Reading the interface between a two-helix minibinder and an ESAT-6-like protein

The surface in question is a long, mostly oily face on a helical target, and the binder covers it with two helices of its own. The target is an ESAT-6-like protein from Mycobacteriales. Leucine, isoleucine and valine side chains run along the face, a few aromatic residues break it up, and charged residues are scattered across it. The binder is a minibinder of 66 residues. Every structure here, and every rise, fall or absence of change, is a computational estimate and not a laboratory measurement.

Target sequence: MSVKYSEGQLIQLAGDIRTSKSRLVESHDELAGYVNQLVATWEGGAQEAYRAKQAKWDSAHNDLLTILENIAKVVEDGAINMSTTDKKNAQAWL

Starting binder sequence: EDYSDLIKKYVDDLDRIESIMEIILEEGDDGNEALKEKMEKAKELIKFFKKFLKDIEKEIKKKKNK

Folding the sequences together gives this model.
Amino acid sequence: MSVKYSEGQLIQLAGDIRTSKSRLVESHDELAGYVNQLVATWEGGAQEAYRAKQAKWDSAHNDLLTILENIAKVVEDGAINMSTTDKKNAQAWL
Amino acid sequence: EDYSDLIKKYVDDLDRIESIMEIILEEGDDGNEALKEKMEKAKELIKFFKKFLKDIEKEIKKKKNK
């Protein structure tokens, strides 16, 4: 059953996405730091293979951050557009 | 510190993101195809991350159990 979201609920969902994005940045930084220290002790062939995988991981991380922000913005804009419409109606009465 | 805790934190964050996206898709109207595409791509990236984290965990265990 579909339940229509209120402006407040949409703003909360956008905030939840941005909070999760921030936590993902922290988790990525912590794990990358640990793995980088460990890989520095690896022999050259294994280190090179990791660096190729790390580049793909970093690219995917950045893509996900961008997509999450875009999703948060679309959801937030939906709530803002509803609020802006209410403002325009009020101003037309003034 | 233990790399398994760092990986678990990362996976938990990814699972939380998936849960939020599923809520938005279930409660959202079908009219926003661009949003649906972004969420599908995000889900694909999350699958890649989980596989990558499993691969890293295997490599770390191999080096530790030497």

Consider what the starting model shows. Binder helix 1 runs past target residues Y34, L31, L24, S20 and I17. On the way, binder K9 forms a salt bridge with target E30, and binder D13 forms one with target R23. Binder helix 2 lies along target I71, V74, I67, L64 and A60, then reaches target W57 and, near its end, W42. The starting design is the first baseline. Each candidate is compared with the baseline of the moment, and replaces it only if it is predicted to be better.

Q: The first candidate carries I24M and E26S, both in the second half of binder helix 1. One swaps a branched oily side chain for a longer, flexible one; the other removes a charge. What do they do?

A: Predicted binding is essentially unchanged, so the baseline stays. In the baseline, binder I24 touches target I17 and V75; M24 keeps V75 and trades I17 for L13. Position 26 has no steady target contact before or after. Binder M21 picks up target I17 and I71. One oily contact seems to replace another, which may be why little moves.

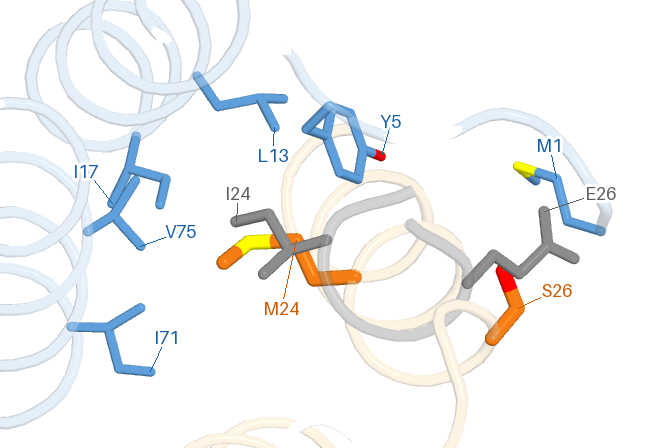
Binder substitutions I24M and E26S, with the old side chain in gray, the new one in orange and target residues M1, Y5, L13, I17, I71 and V75 in blue. Only one of the repeated predictions is pictured each time, with dashes for its possible hydrogen bonds; only those that persist from model to model count as bonds in the text.

Q: Next come Y3E and I17T in binder helix 1, with K63D near the end of helix 2. Two of these put polar groups where larger, less polar ones stood. Does the interface mind?

A: The trio is predicted to be tolerated, with no real change, and the baseline stays. Binder E3 still rests on target Y34. T17 keeps target S20 and L68 but gives up L24, as expected of a smaller side chain. D63 leaves target W42 for L38, while binder I46 gains L64. The separate effects could be cancelling, but the data cannot show it.

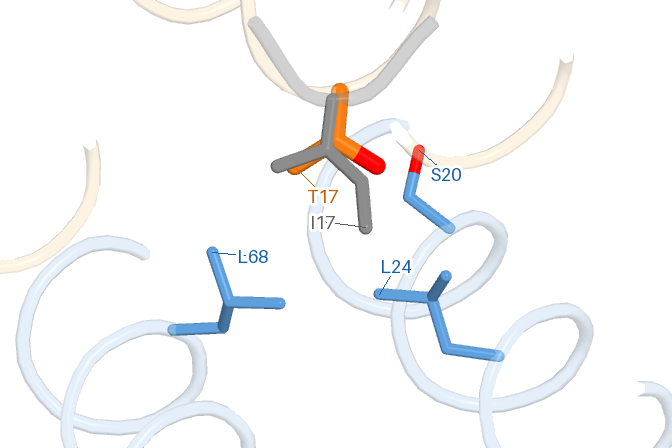
Binder substitution I17T, shown with target residues S20, L24 and L68.

Q: Now take Y10F in the middle of binder helix 1, which removes a single hydroxyl, together with K64E near the end of helix 2, which reverses a charge. Better, worse or the same?

A: This candidate is a better predicted binder, and both substitutions pass into the baseline. Tyrosine at 10 packs against target L24, S27, H28, L31 and W57 and also hydrogen-bonds to W57. Phenylalanine keeps all the packing and loses the bond. Perhaps a plain ring suits this largely enclosed spot, but K64E arrives at the same time, so the credit cannot be assigned. Position 64 shows no steady contact either way.

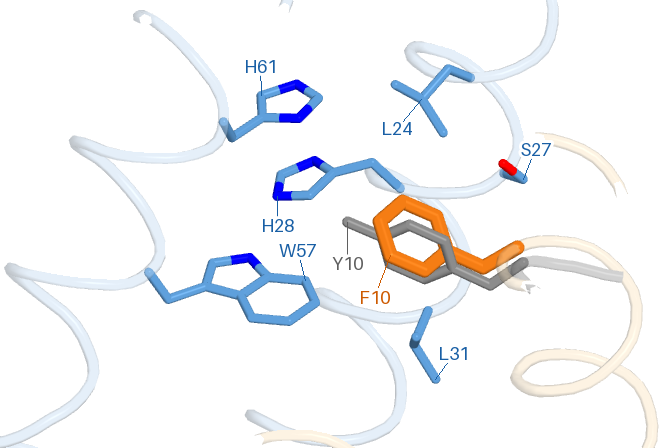
Binder substitution Y10F, with target residues L24, S27, H28, L31, W57 and H61.

Q: F49Q stands alone. It puts a polar amide in place of an aromatic ring in the middle of binder helix 2. Can that pay?

A: It brings a predicted gain, and since nothing else changes, the gain belongs to F49Q, which joins the baseline. F49 packs on target W57, A60, H61 and L64. Q49 gives up L64, keeps the other three and adds a hydrogen bond to W57. A likely reason is that the amide can answer the polar part of the tryptophan, which a phenyl ring cannot do.

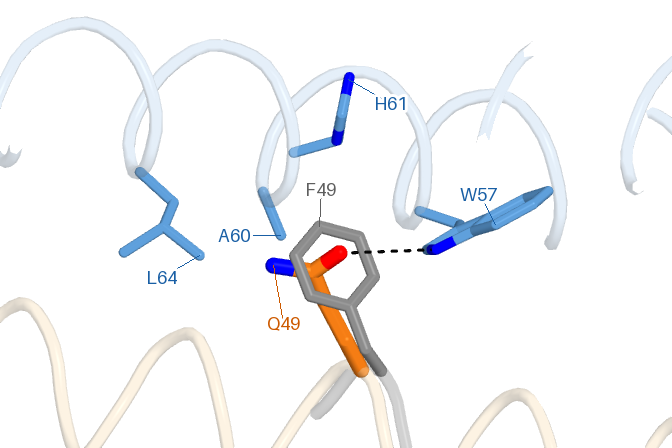
Binder substitution F49Q, with target residues W57, A60, H61 and L64.

Q: If an aromatic ring fits at position 10, would a larger one fit too? This candidate tests F10W, along with I17L one helical stretch further on.

A: The pair is predicted to be strongly damaging, and the baseline keeps F10 and I17. W10 still packs on target L24, S27 and W57 but swaps H28 for L31. L17 holds the same two target residues, S20 and L68, as isoleucine did. Across the interface, binder Q49 no longer packs on target W57 or A60, and binder L53 lets go of W57. The bulk of the indole may be crowding its neighbors, though I17L is not excluded as a contributor.

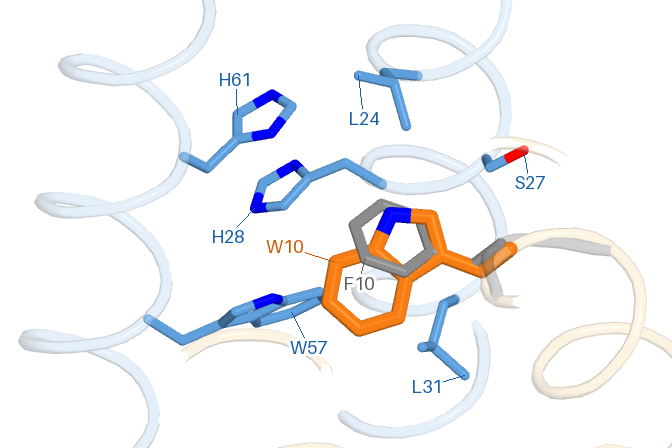
Binder substitution F10W, with target residues L24, S27, H28, L31, W57 and H61.

Q: Position 17 now comes up by itself, as I17V. Valine has the same branching as isoleucine and one carbon less. Is that carbon missed?

A: Apparently not: the substitution is predicted to be neutral, and the baseline keeps isoleucine. V17 packs on target S20 and L68 just as I17 does, and binder K9 gains a contact with target S27. The two side chains are so alike in size and oiliness that a flat result is unsurprising.

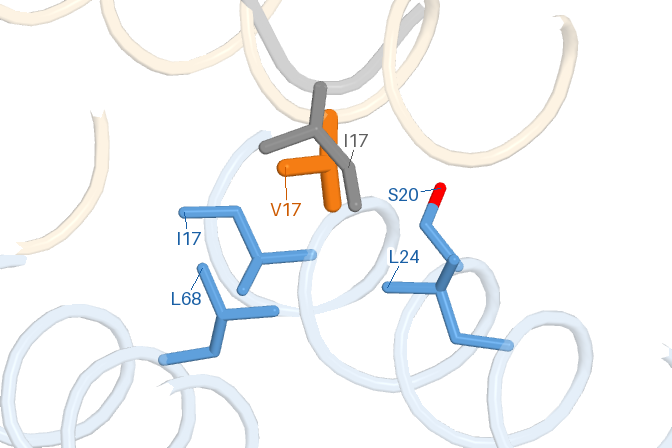
Binder substitution I17V, with target residues I17, S20, L24 and L68.

Q: D30N sits in the loop between the binder's helices and removes a charge. I60F, toward the end of helix 2, adds a ring. What is the verdict on the two together?

A: They leave predicted affinity about where it was, and neither is adopted. Residue 30 has no steady target contact in either form. F60 covers the same target residues as I60, namely V35, L38 and W42. Binder D13 does lose its salt bridge with target R23 in this model, yet the overall prediction hardly registers it. The extra ring finds no new partner, which may explain why it adds nothing.

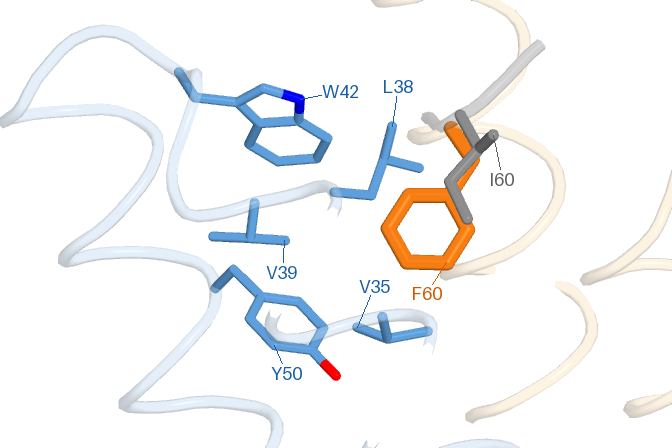
Binder substitution I60F, with target residues V35, L38, V39, W42 and Y50.

Q: L6F, near the start of binder helix 1, is tried alone. Does a flat ring do more here than a leucine?

A: No change is predicted, and leucine stays in the baseline. Both side chains pack on target E30, L31 and Y34. Elsewhere, binder F10 gains target L31 while binder I60 loses V35. It seems that either oily shape can cover this patch.

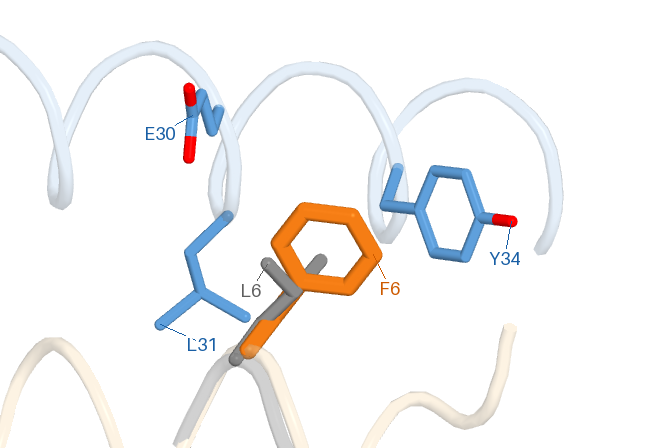
Binder substitution L6F, with target residues E30, L31 and Y34.

Q: Three substitutions come together: D13K and R16M in binder helix 1, and F52W in helix 2. The first reverses a charge, the second removes one, and the third enlarges a ring. Where does that leave the design?

A: It is a far poorer predicted binder, and all three are dropped. D13 has a salt bridge with target R23 and a hydrogen bond to target S27; K13 has neither, and only packs on R23 and L24. M16 no longer sets a like charge near R23 but merely grazes S20. W52 keeps target K53, Q54 and W57 and adds a hydrogen bond to the backbone of K53. Placing a lysine beside an arginine is the plainest suspect, though the three effects are not separated.

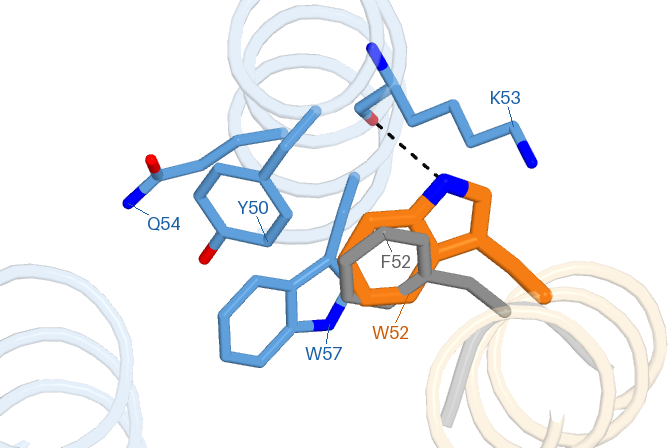
Binder substitution F52W, with target residues Y50, K53, Q54 and W57.

Q: N32H is in the binder's loop, and M39L is in helix 2, where one oily side chain replaces another. Do they shift the balance?

A: Predicted binding holds level, so the baseline is unchanged. N32 only brushes target V74, whereas H32 settles against L94, near the target's end. L39 packs on target I71 exactly as M39 does. Binder M21 also gains target I17 and L68. The new touches seem too marginal to matter in the prediction.

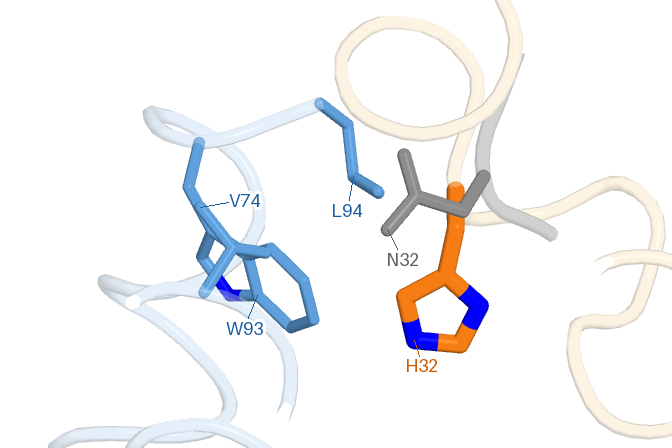
Binder substitution N32H, with target residues V74, W93 and L94.

Q: E27W, late in binder helix 1, trades a charge for the largest side chain available. With it come I46L and K63Y in helix 2. Does more surface mean more binding?

A: Not according to the prediction, which stays flat, and the baseline is kept. E27 touches only target Y5; W27 adds L10, V75, G78 and W93. L46 holds target L64 as before. Y63 keeps W42, adds A46 and makes a hydrogen bond to the backbone of E43. Binder I60 loses target L38. So many added contacts without a gain go unexplained, and serve as a warning against simply counting them.

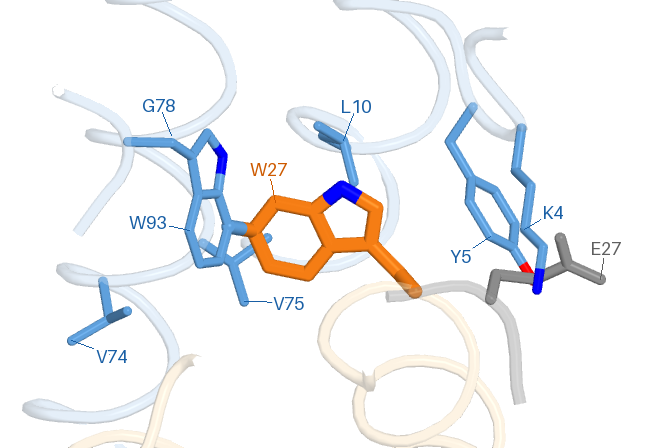
Binder substitution E27W, with target residues K4, Y5, L10, V74, V75, G78 and W93.

Q: The next candidate combines N32E in the loop with K38M and F52I in binder helix 2. A charge appears, a charge disappears and a ring becomes a branched chain. What follows?

A: The set is predicted to strengthen binding, and all three substitutions enter the baseline. E32 merely skims target V74, as N32 did. M38 keeps target N70 and I71 and adds V74. I52 holds K53 and W57 and exchanges Q54 for K56. Binder D55 also gains a salt bridge with target K53. An uncharged, flexible side chain at 38 plausibly suits the oily I71 and V74, but the gain belongs to the set.

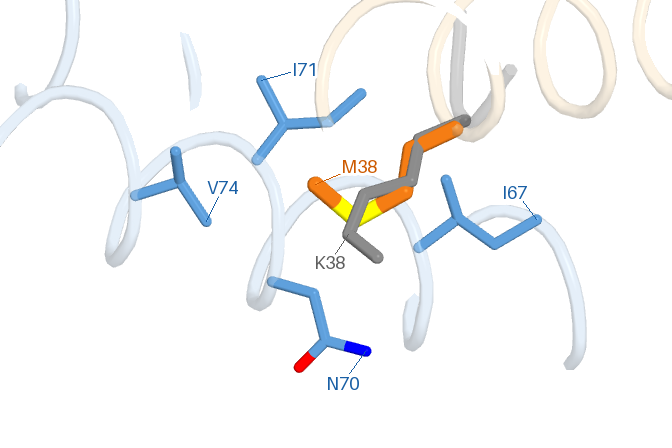
Binder substitution K38M, with target residues I67, N70, I71 and V74.

Q: Would aromatic rings do even better in that region? L35F and M38Y test it, and K63G at the far end of helix 2 strips a side chain away.

A: This is a poorer predicted binder, so the baseline stands. F35 matches L35, packing on target I71, V74 and V75. Y38 loses V74 and takes up I67. G63 has nothing left to place on target W42. The salt bridge between binder D55 and target K53 also disappears. Lost side-chain cover at 63 may contribute, but the blame cannot be divided.

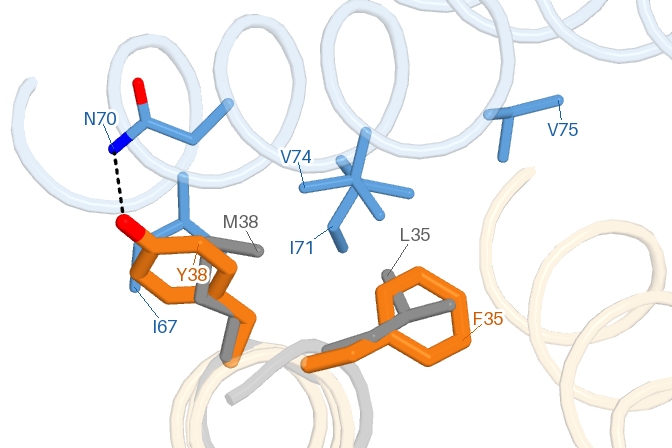
Binder substitutions M38Y and L35F, with target residues I67, N70, I71, V74 and V75.

Q: L14F in binder helix 1 joins K41Y and L53I in helix 2. Two residues become aromatic rings and the third is reshaped without changing size. Can the interface absorb all three?

A: The combination is predicted to be severely damaging, and none of it is kept. In the baseline, binder L14 packs on target L24, K41 on I67 and L53 on W57. For the variant, the model does not settle on a placement it can trust, so there are no new contacts to read. Crowding from the added rings is possible, but nothing here confirms it or singles out a culprit.

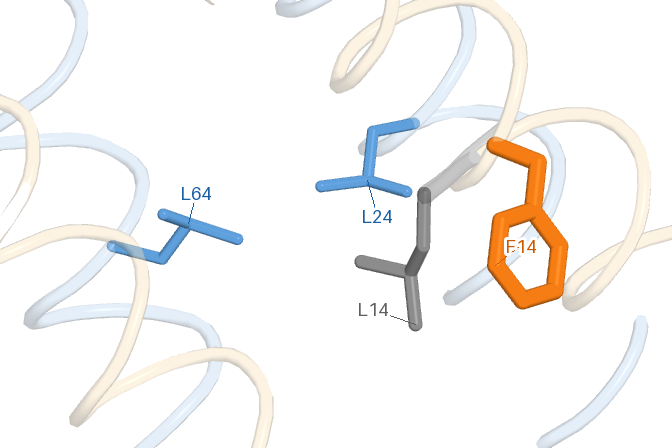
Binder substitution L14F, laid onto the earlier design's pose, with target residues L24 and L64.

Q: D2I replaces a charge with an oily chain at the start of binder helix 1. M39L and K63E, both in helix 2, accompany it. How does this one fare?

A: A predicted gain, and all three substitutions move into the baseline. I2 packs on target Y34, as D2 did, and L39 stays on I71. E63 keeps W42 and adds A46. Binder M21 gains target I17 and L68, while I24 loses I17 and V75. An oily side chain may suit the ring of Y34 better than an acid does, but the three arrive together and the contacts do not rank them.

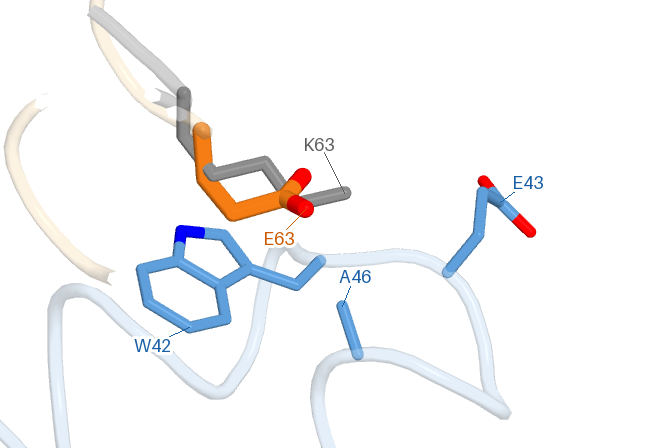
Binder substitution K63E, with target residues W42, E43 and A46.

Q: Suppose position 63 goes back to lysine, as E63K, while Y3R puts a positive charge near the start of binder helix 1. What now?

A: The pair is predicted to weaken binding, and the baseline keeps Y3 and E63. R3 still packs on target Y34, and its backbone hydrogen-bonds there, but neighboring I2 loses its hold on Y34. K63 keeps W42 and loses A46, and binder E64 loses its hydrogen bond to W42. The disturbance to neighbors at both ends may be the cause, with the two shares unresolved.

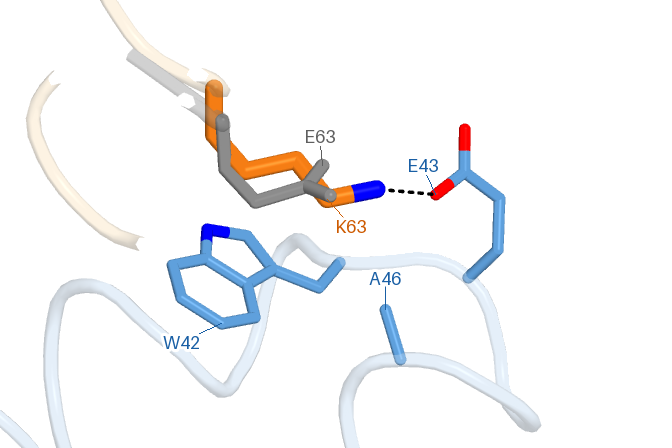
Binder substitution E63K, with target residues W42, E43 and A46.

Q: D30W stands alone in the loop between the binder's helices. Can a large ring find something useful to do there?

A: It finds partners, but predicted affinity does not move, and D30 remains. D30 has no steady target contact; W30 packs on target L10 and V75. Perhaps contacts at the edge of the interface, made from a loop, are worth little.

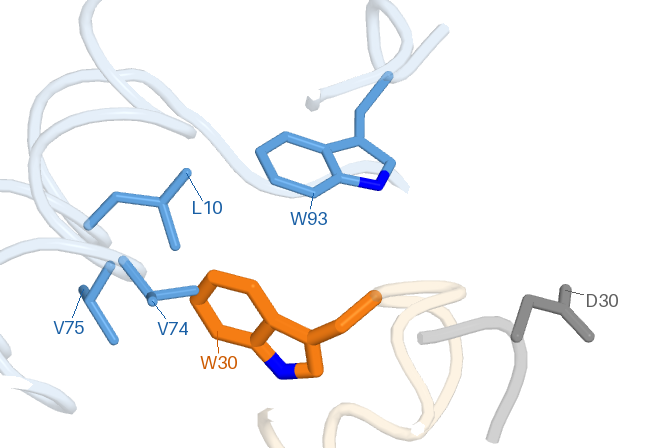
Binder substitution D30W, with target residues L10, V74, V75 and W93.

Q: The same loop position takes a tyrosine, D30Y, and binder helix 2 receives I60V, a slightly smaller side chain. Is there any difference?

A: None of note is predicted, and both are left out. Y30 makes no steady contact. V60 keeps target W42 but lets go of V35, as a shorter chain might. Binder Y3 gains target L31 and V35, while E27 loses Y5. Small gains and losses appear to offset each other.

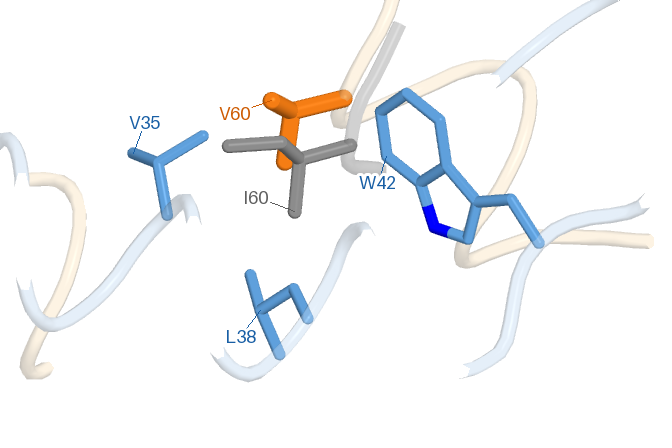
Binder substitution I60V, with target residues V35, L38 and W42.

Q: Finally, L6F returns with I23V, both in binder helix 1, and Q49E in helix 2 turns a neutral amide into an acid of nearly the same shape. Is the shape enough?

A: The candidate is a poorer predicted binder, and the baseline stands. F6 covers target E30, L31 and Y34 just as L6 does, and V23, like I23, scarcely meets Y5. E49 even retains Q49's hydrogen bond to W57 and its packing on W57, A60 and H61. Binder E64 loses its hydrogen bond to W42. The added negative charge at 49 is a possible cause, but the contacts do not settle it.

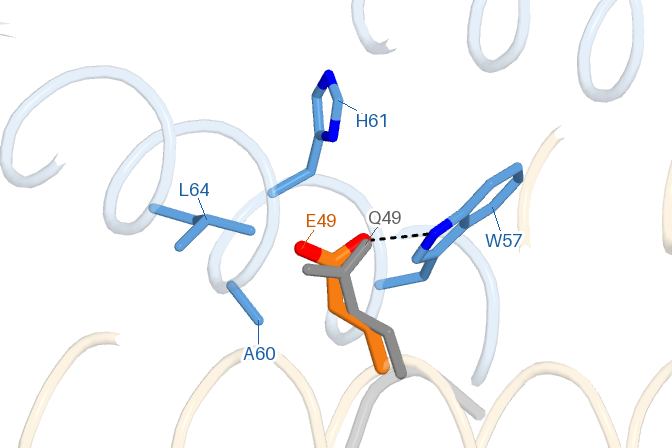
Binder substitution Q49E, with target residues W57, A60, H61 and L64.

The best design is therefore the last baseline. It differs from the start by nine substitutions: D2I, Y10F, N32E, K38M, M39L, F49Q, F52I, K63E and K64E. It is predicted to bind far better than the starting design, and the model is confident of its interface.

Final binder sequence: EIYSDLIKKFVDDLDRIESIMEIILEEGDDGEEALKEMLEKAKELIKFQKKILKDIEKEIKKEENK

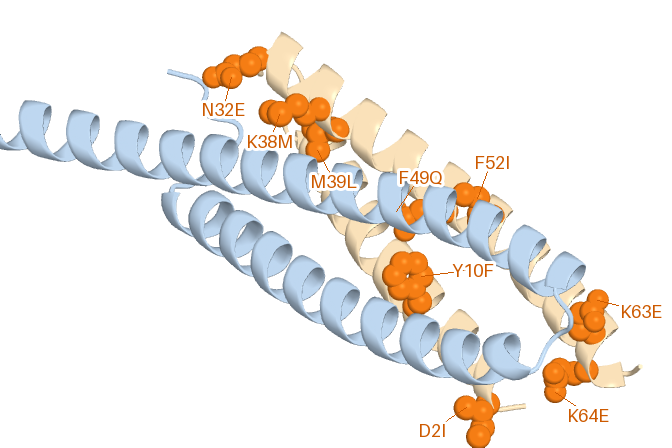
The whole final complex, with the target in pale blue, the binder in pale orange and the side chains that differ from the start as orange spheres.

What, then, does this target want from a binder? The predictions favor two helices with a continuous oily stripe. On binder helix 1, that stripe includes L6, I7, L14 and I17, facing target L31, L24 and L68. On helix 2, L35, M38 and L39 face I71 and its neighbors, while L45 and I46 meet L64. Some of these positions are forgiving: phenylalanine at 6 and valine at 17 each leave the prediction unchanged when tried alone.

The area around target W57 asks for more care. Binder position 10 appears to suit phenylalanine, while tryptophan there belongs to a strongly damaging pair. Position 49 favors glutamine, the one gain traced to a single substitution; glutamate appears only in a weaker trio. At 52, isoleucine is part of a gain and tryptophan part of a large loss.

Charge should match its surroundings. Binder K9 faces target E30 and D13 faces R23, and the candidate with lysine at 13 does badly, though in company. Near target W42, glutamate at 63 appears in a gain, and glycine or a return to lysine in losses; aspartate and tyrosine pass without effect, so the preference is tentative.

The predictions advise against spending effort on the loop at position 30, where asparagine, tryptophan and tyrosine all fail to help. They also caution against packing in rings: extra contacts, as with tryptophan at 27, do not by themselves bring a predicted gain.